Mutating an antibody Fv against a clostridial protein

The target is a pyridoxamine 5'-phosphate oxidase N-terminal domain-containing protein from Clostridia.

Target sequence: MVITQEIKDTIAKAPFVPITTVSAQGEPHMIVVGKVAEIRDEDILGFGIYKMEVTQQNIKANGMMQVVIATMDGGPKGFRLSGKACIEEKLVLFKAEKVEMLL

Starting heavy chain (HC) and light chain (LC), each numbered sequentially: VH: QITLKESGPTLVKPTQTLTLTCTFSGFLFGKGLPGMSWIRQPPGKALEWLALIDSNDKKFNNPSLKSRLTVTKDTSKNQVVLTMTNMDPVDTATYYCARNLSGSYFNYWGQGTLVTVSS VL: DIQMTQSPSSLSTSVGDRVTITCRASQGIDDELAWYQQKPGKAPKLLIYEADDLASGVASRFSGSGSGTDFTFTISSLQPEDVATYFCQQSESLPLTFGQGTKLEIK

All structures and changes in binding here are computed predictions, not measurements.

1. HC G35E, in CDR-H1, decreases predicted affinity relative to the starting design, the first reference. HC G35 has no steady target contact, and the mutant cannot be placed reliably on the target. The glutamate may disturb the antibody's own packing.

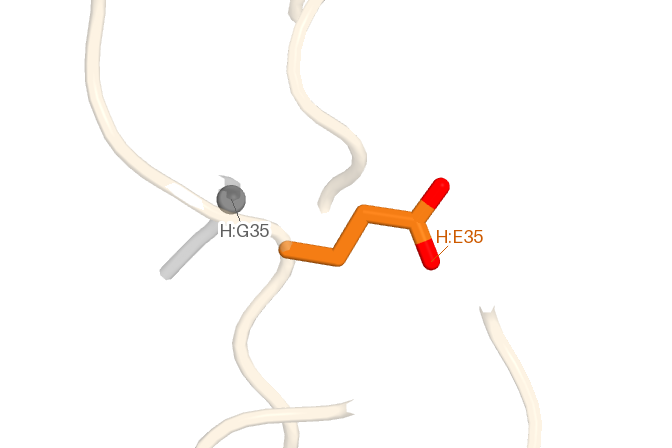
HC G35E, with the old side chain gray and the new one orange; target residues, otherwise blue, are too distant to draw. In every panel, a dashed line is a polar contact in that particular model; the text counts only contacts that most of the models share.

2. Versus the reference, the CDR-H3 mutant HC R99V with HC L101F is predicted to be the weaker binder. HC R99 forms a salt bridge with target E38, despite lying near target R40, and HC L101 rests against target L91. The mutant's pose is uncertain; either the lost charge or the added bulk could be responsible.

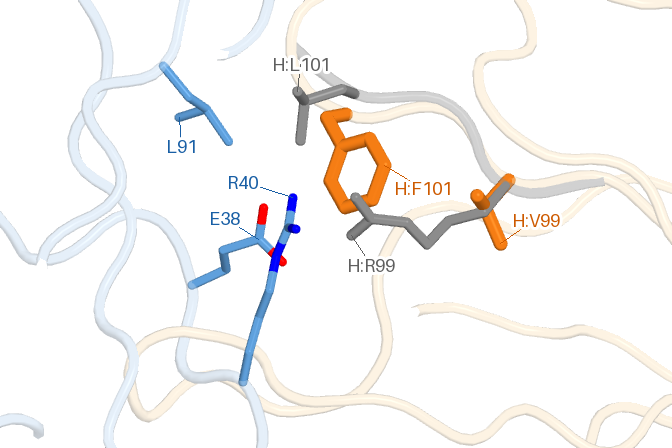
HC R99V and L101F overlaid on the reference pose, with target E38, R40 and L91.

3. HC G30N in CDR-H1, together with HC L101I, is expected to bind more tightly than the reference. Neither residue at HC 30 holds a steady contact, and isoleucine meets target L91 as leucine does, so the contacts leave the gain unexplained. Both mutations enter the reference.

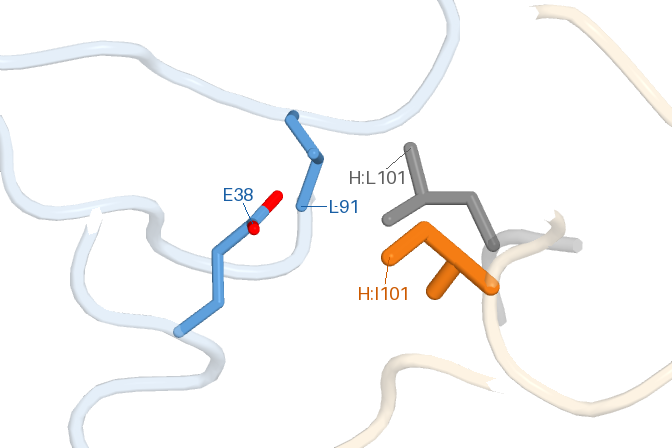
HC L101I beside target E38 and L91.

4. With HC G35A and HC I101L in place, the modelled binder roughly matches the reference, which is kept. HC A35 makes no steady contact, and the restored leucine still touches target L91. A methyl group seems tolerable at HC 35, as does either aliphatic isomer at HC 101.

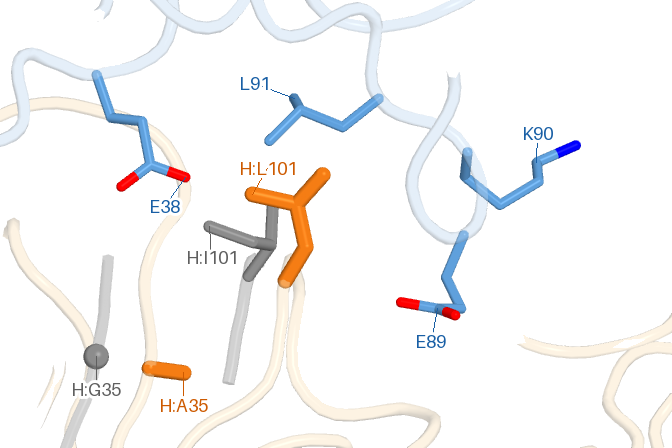
HC G35A and I101L with target E38, E89, K90 and L91.

5. HC G26Y in CDR-H1, paired with the framework mutation LC Y49Q, sharply decreases predicted affinity. In the reference, HC G26 shares a backbone hydrogen bond with target D41, while LC Y49 lies against target E89 and K90 and bonds to the E89 backbone. No dependable pose emerges for the mutant. Loop strain and loss of the light-chain ring are both plausible causes.

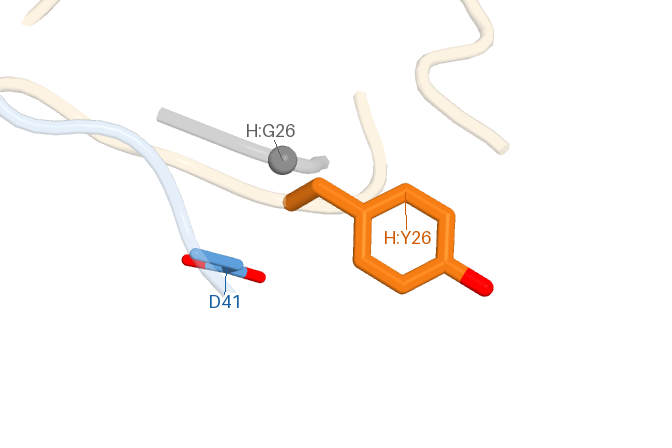
HC G26Y overlaid on the reference pose, near target D41.

6. HC G35E, now on the reference carrying HC N30 and I101, is predicted to be much the weaker binder. Again the complex is poorly defined. Since alanine appears tolerated here, glutamate's size or charge is a likelier problem than the loss of glycine.

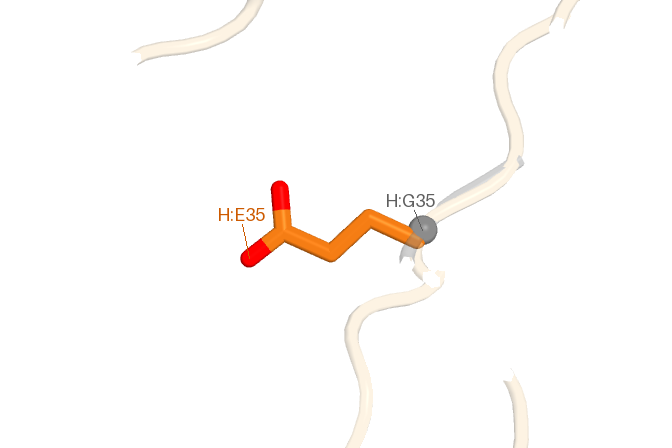
HC G35E overlaid on the reference pose, with no target residue near enough to draw.

7. The HC G26H mutant is expected to bind less tightly than the reference. Histidine keeps the backbone bond to target D41 and adds both packing and a further hydrogen bond there. These contacts do not explain the decline; perhaps the loop favors a backbone shape that glycine adopts more easily.

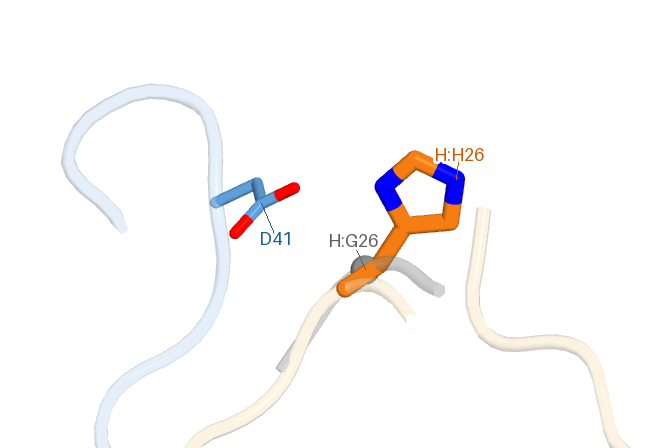
HC G26H beside target D41.

8. With HC P34Y in CDR-H1, the modelled binder falls far short of the reference. Proline sits against target E38, whereas the tyrosine mutant finds no convincing placement. The compact, rigid proline may set a loop shape that a large aromatic residue cannot preserve.

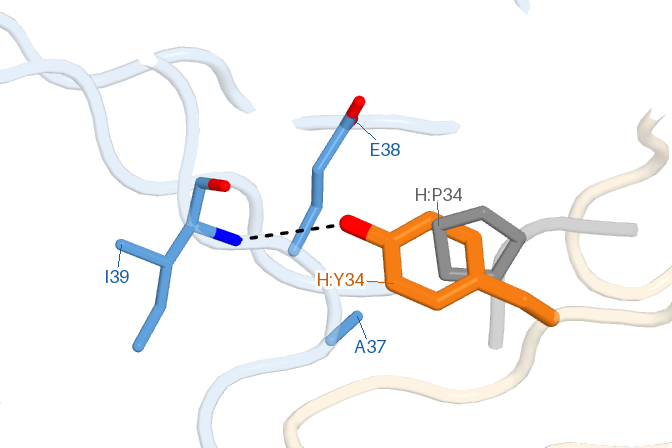
HC P34Y with target A37, E38 and I39.

9. HC K31Y, in CDR-H1, greatly increases predicted affinity. Lysine only grazes target A12. Tyrosine settles against target I11, A12, V36 and I39 and hydrogen-bonds to the V36 backbone. Its ring probably suits this nonpolar patch better than a flexible charged side chain, while still offering a polar hydroxyl. This mutant becomes the reference.

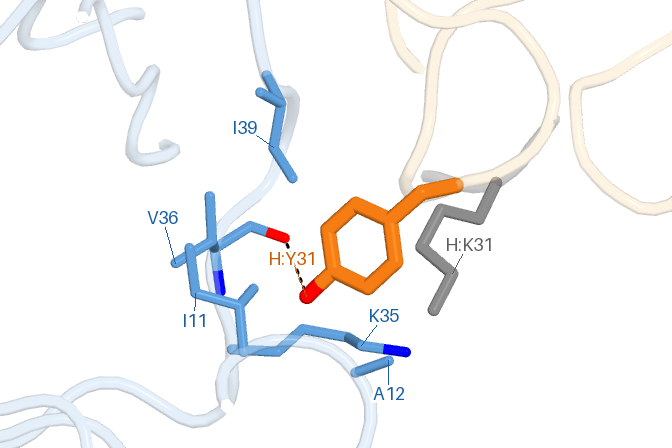
HC K31Y among target I11, A12, K35, V36 and I39.

10. Versus the new reference, HC G32V in CDR-H1 is predicted to be a far weaker binder. Glycine just brushes target A37, and the mutant's binding geometry is unresolved. A branched side chain may crowd or distort the loop next to HC Y31.

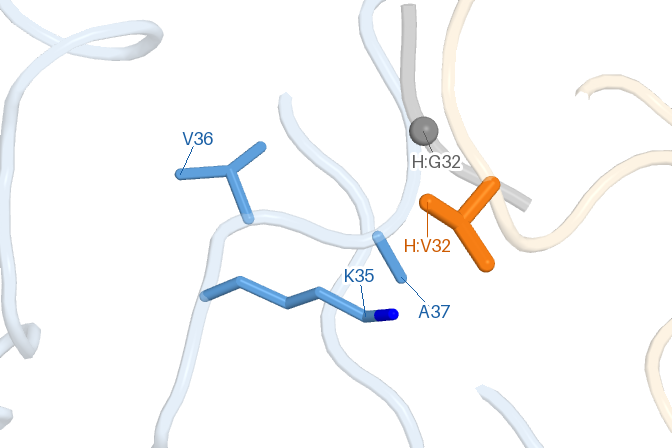
HC G32V near target K35, V36 and A37.

11. The CDR-H1 mutant HC L28R with HC Y31W is expected to bind much less tightly than the reference. Arginine retains leucine's backbone bond and packing with target I39 but loses contact with target K8, possibly through charge repulsion. Tryptophan keeps most of tyrosine's contacts, including the hydrogen bond, but leans on target E38 instead of V36. Neither mutation is tested alone, so the cost cannot be assigned.

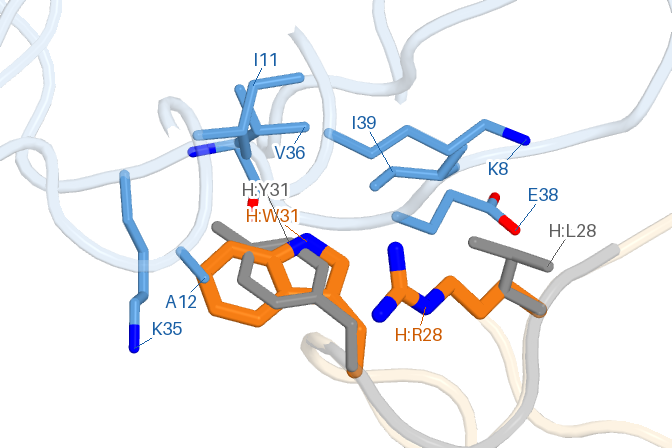
HC L28R and Y31W with target K8, I11, A12, V36, E38 and I39.

12. With HC L33Q in CDR-H1, the modelled binder underperforms the reference by a wide margin. The backbone bond to target A37 survives, but the side chain trades its packing against A37 for target K35. Leucine's nonpolar fit against the alanine seems to matter.

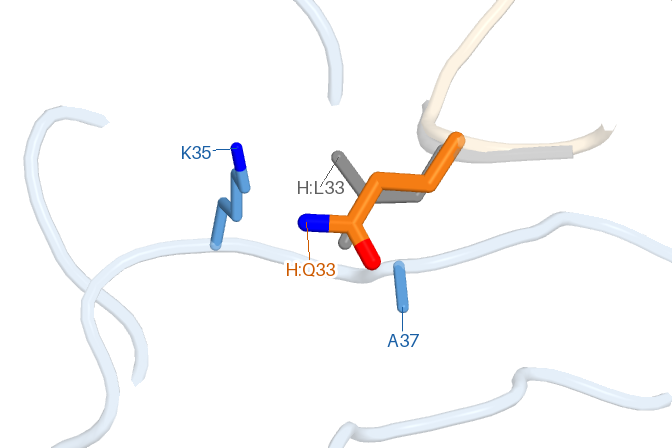
HC L33Q beside target K35 and A37.

13. HC L33F combined with LC Y49N greatly decreases predicted affinity. Phenylalanine preserves the contacts with target A37 and reaches target K35. The short asparagine loses tyrosine's hydrogen bond and scarcely reaches target E89 and K90. Elsewhere, LC D53 gains a salt bridge to target K90, but HC Y31 loses its bond to target V36 and HC P34 leaves target E38. Either mutation could be unsettling the interface.

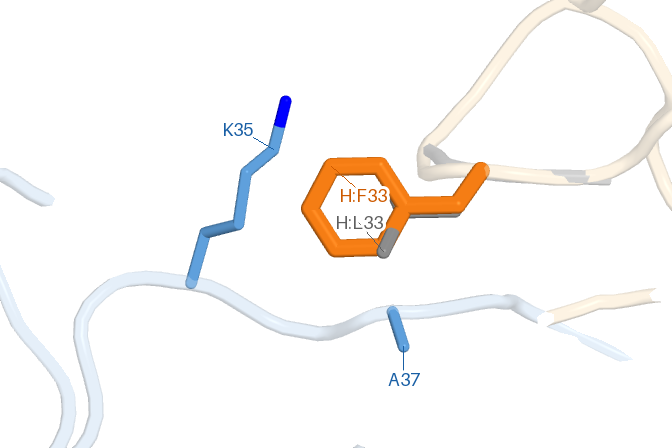
HC L33F beside target K35 and A37.

14. Versus the reference, HC Y108D in CDR-H3 with LC Y49H is predicted to be the weaker binder. HC Y108 hydrogen-bonds to target R40 and E88 and rests on E88; aspartate, shorter and perhaps repelled by that glutamate, holds no steady contact. LC H49 still covers target E89 and K90 but lacks the backbone bond. HC Y105 and N107 also lose contacts with target E89. New interactions, HC S102 with target L91 and LC D53 with target K90, apparently do not compensate.

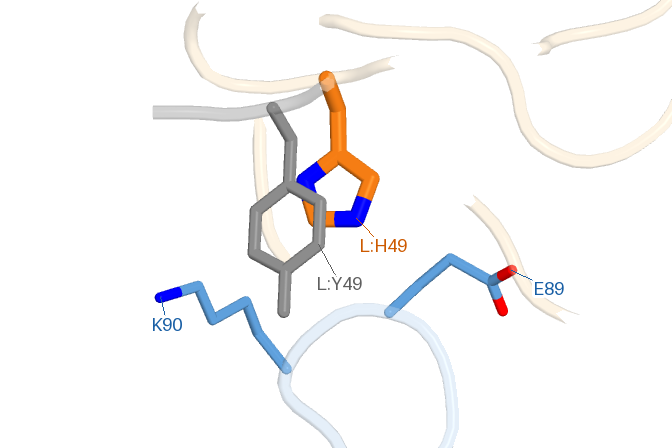
LC Y49H beside target E89 and K90.

15. The HC Y31S mutant is expected to bind far less tightly than the reference. Serine keeps none of tyrosine's contacts, the pose shifts, and HC L28 parts from target K8. A hydroxyl seems insufficient without the ring's reach and surface.

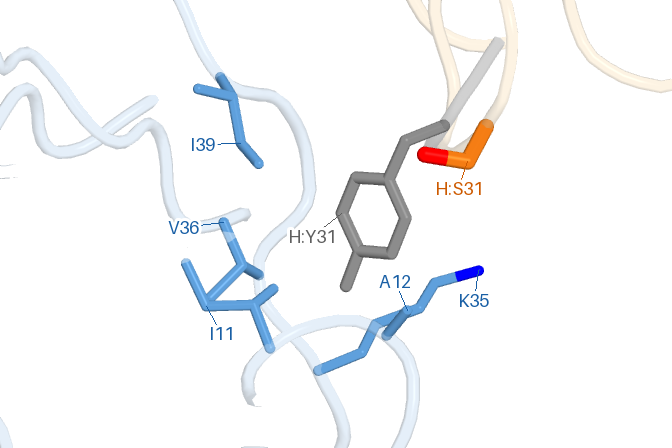
HC Y31S with target I11, A12, K35, V36 and I39.

The best design is mutant 9, carrying HC G30N, K31Y and L101I. It has a confidently modelled interface and is predicted to bind far better than the start.

Final sequences: VH: QITLKESGPTLVKPTQTLTLTCTFSGFLFNYGLPGMSWIRQPPGKALEWLALIDSNDKKFNNPSLKSRLTVTKDTSKNQVVLTMTNMDPVDTATYYCARNISGSYFNYWGQGTLVTVSS VL: DIQMTQSPSSLSTSVGDRVTITCRASQGIDDELAWYQQKPGKAPKLLIYEADDLASGVASRFSGSGSGTDFTFTISSLQPEDVATYFCQQSESLPLTFGQGTKLEIK

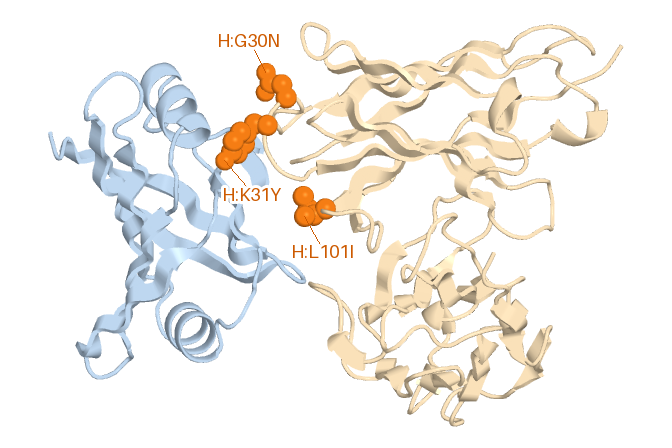
The final complex, with the target pale blue, the binder pale orange and side chains that differ from the start as orange spheres.

Against this target, the predictions favor a CDR-H1 whose backbone bonds to target A37, I39 and D41, with tyrosine at HC 31 covering the nonpolar patch of target I11, A12, V36 and I39. Around it they favor leucine at HC 33 and probably HC 28, glycine at HC 26 and 32, proline at HC 34 and a small residue at HC 35.

Evidence elsewhere comes from paired mutations and is less certain. It supports arginine at HC 99 facing target E38, leucine or isoleucine at HC 101 against target L91, and tyrosines at HC 108 and LC 49 along target E88 to K90. The predictions disfavor bulk at HC 26, 32 and 34, glutamate at HC 35, and swapping the contacting leucines and tyrosines for charged or small polar residues, even when new contacts appear.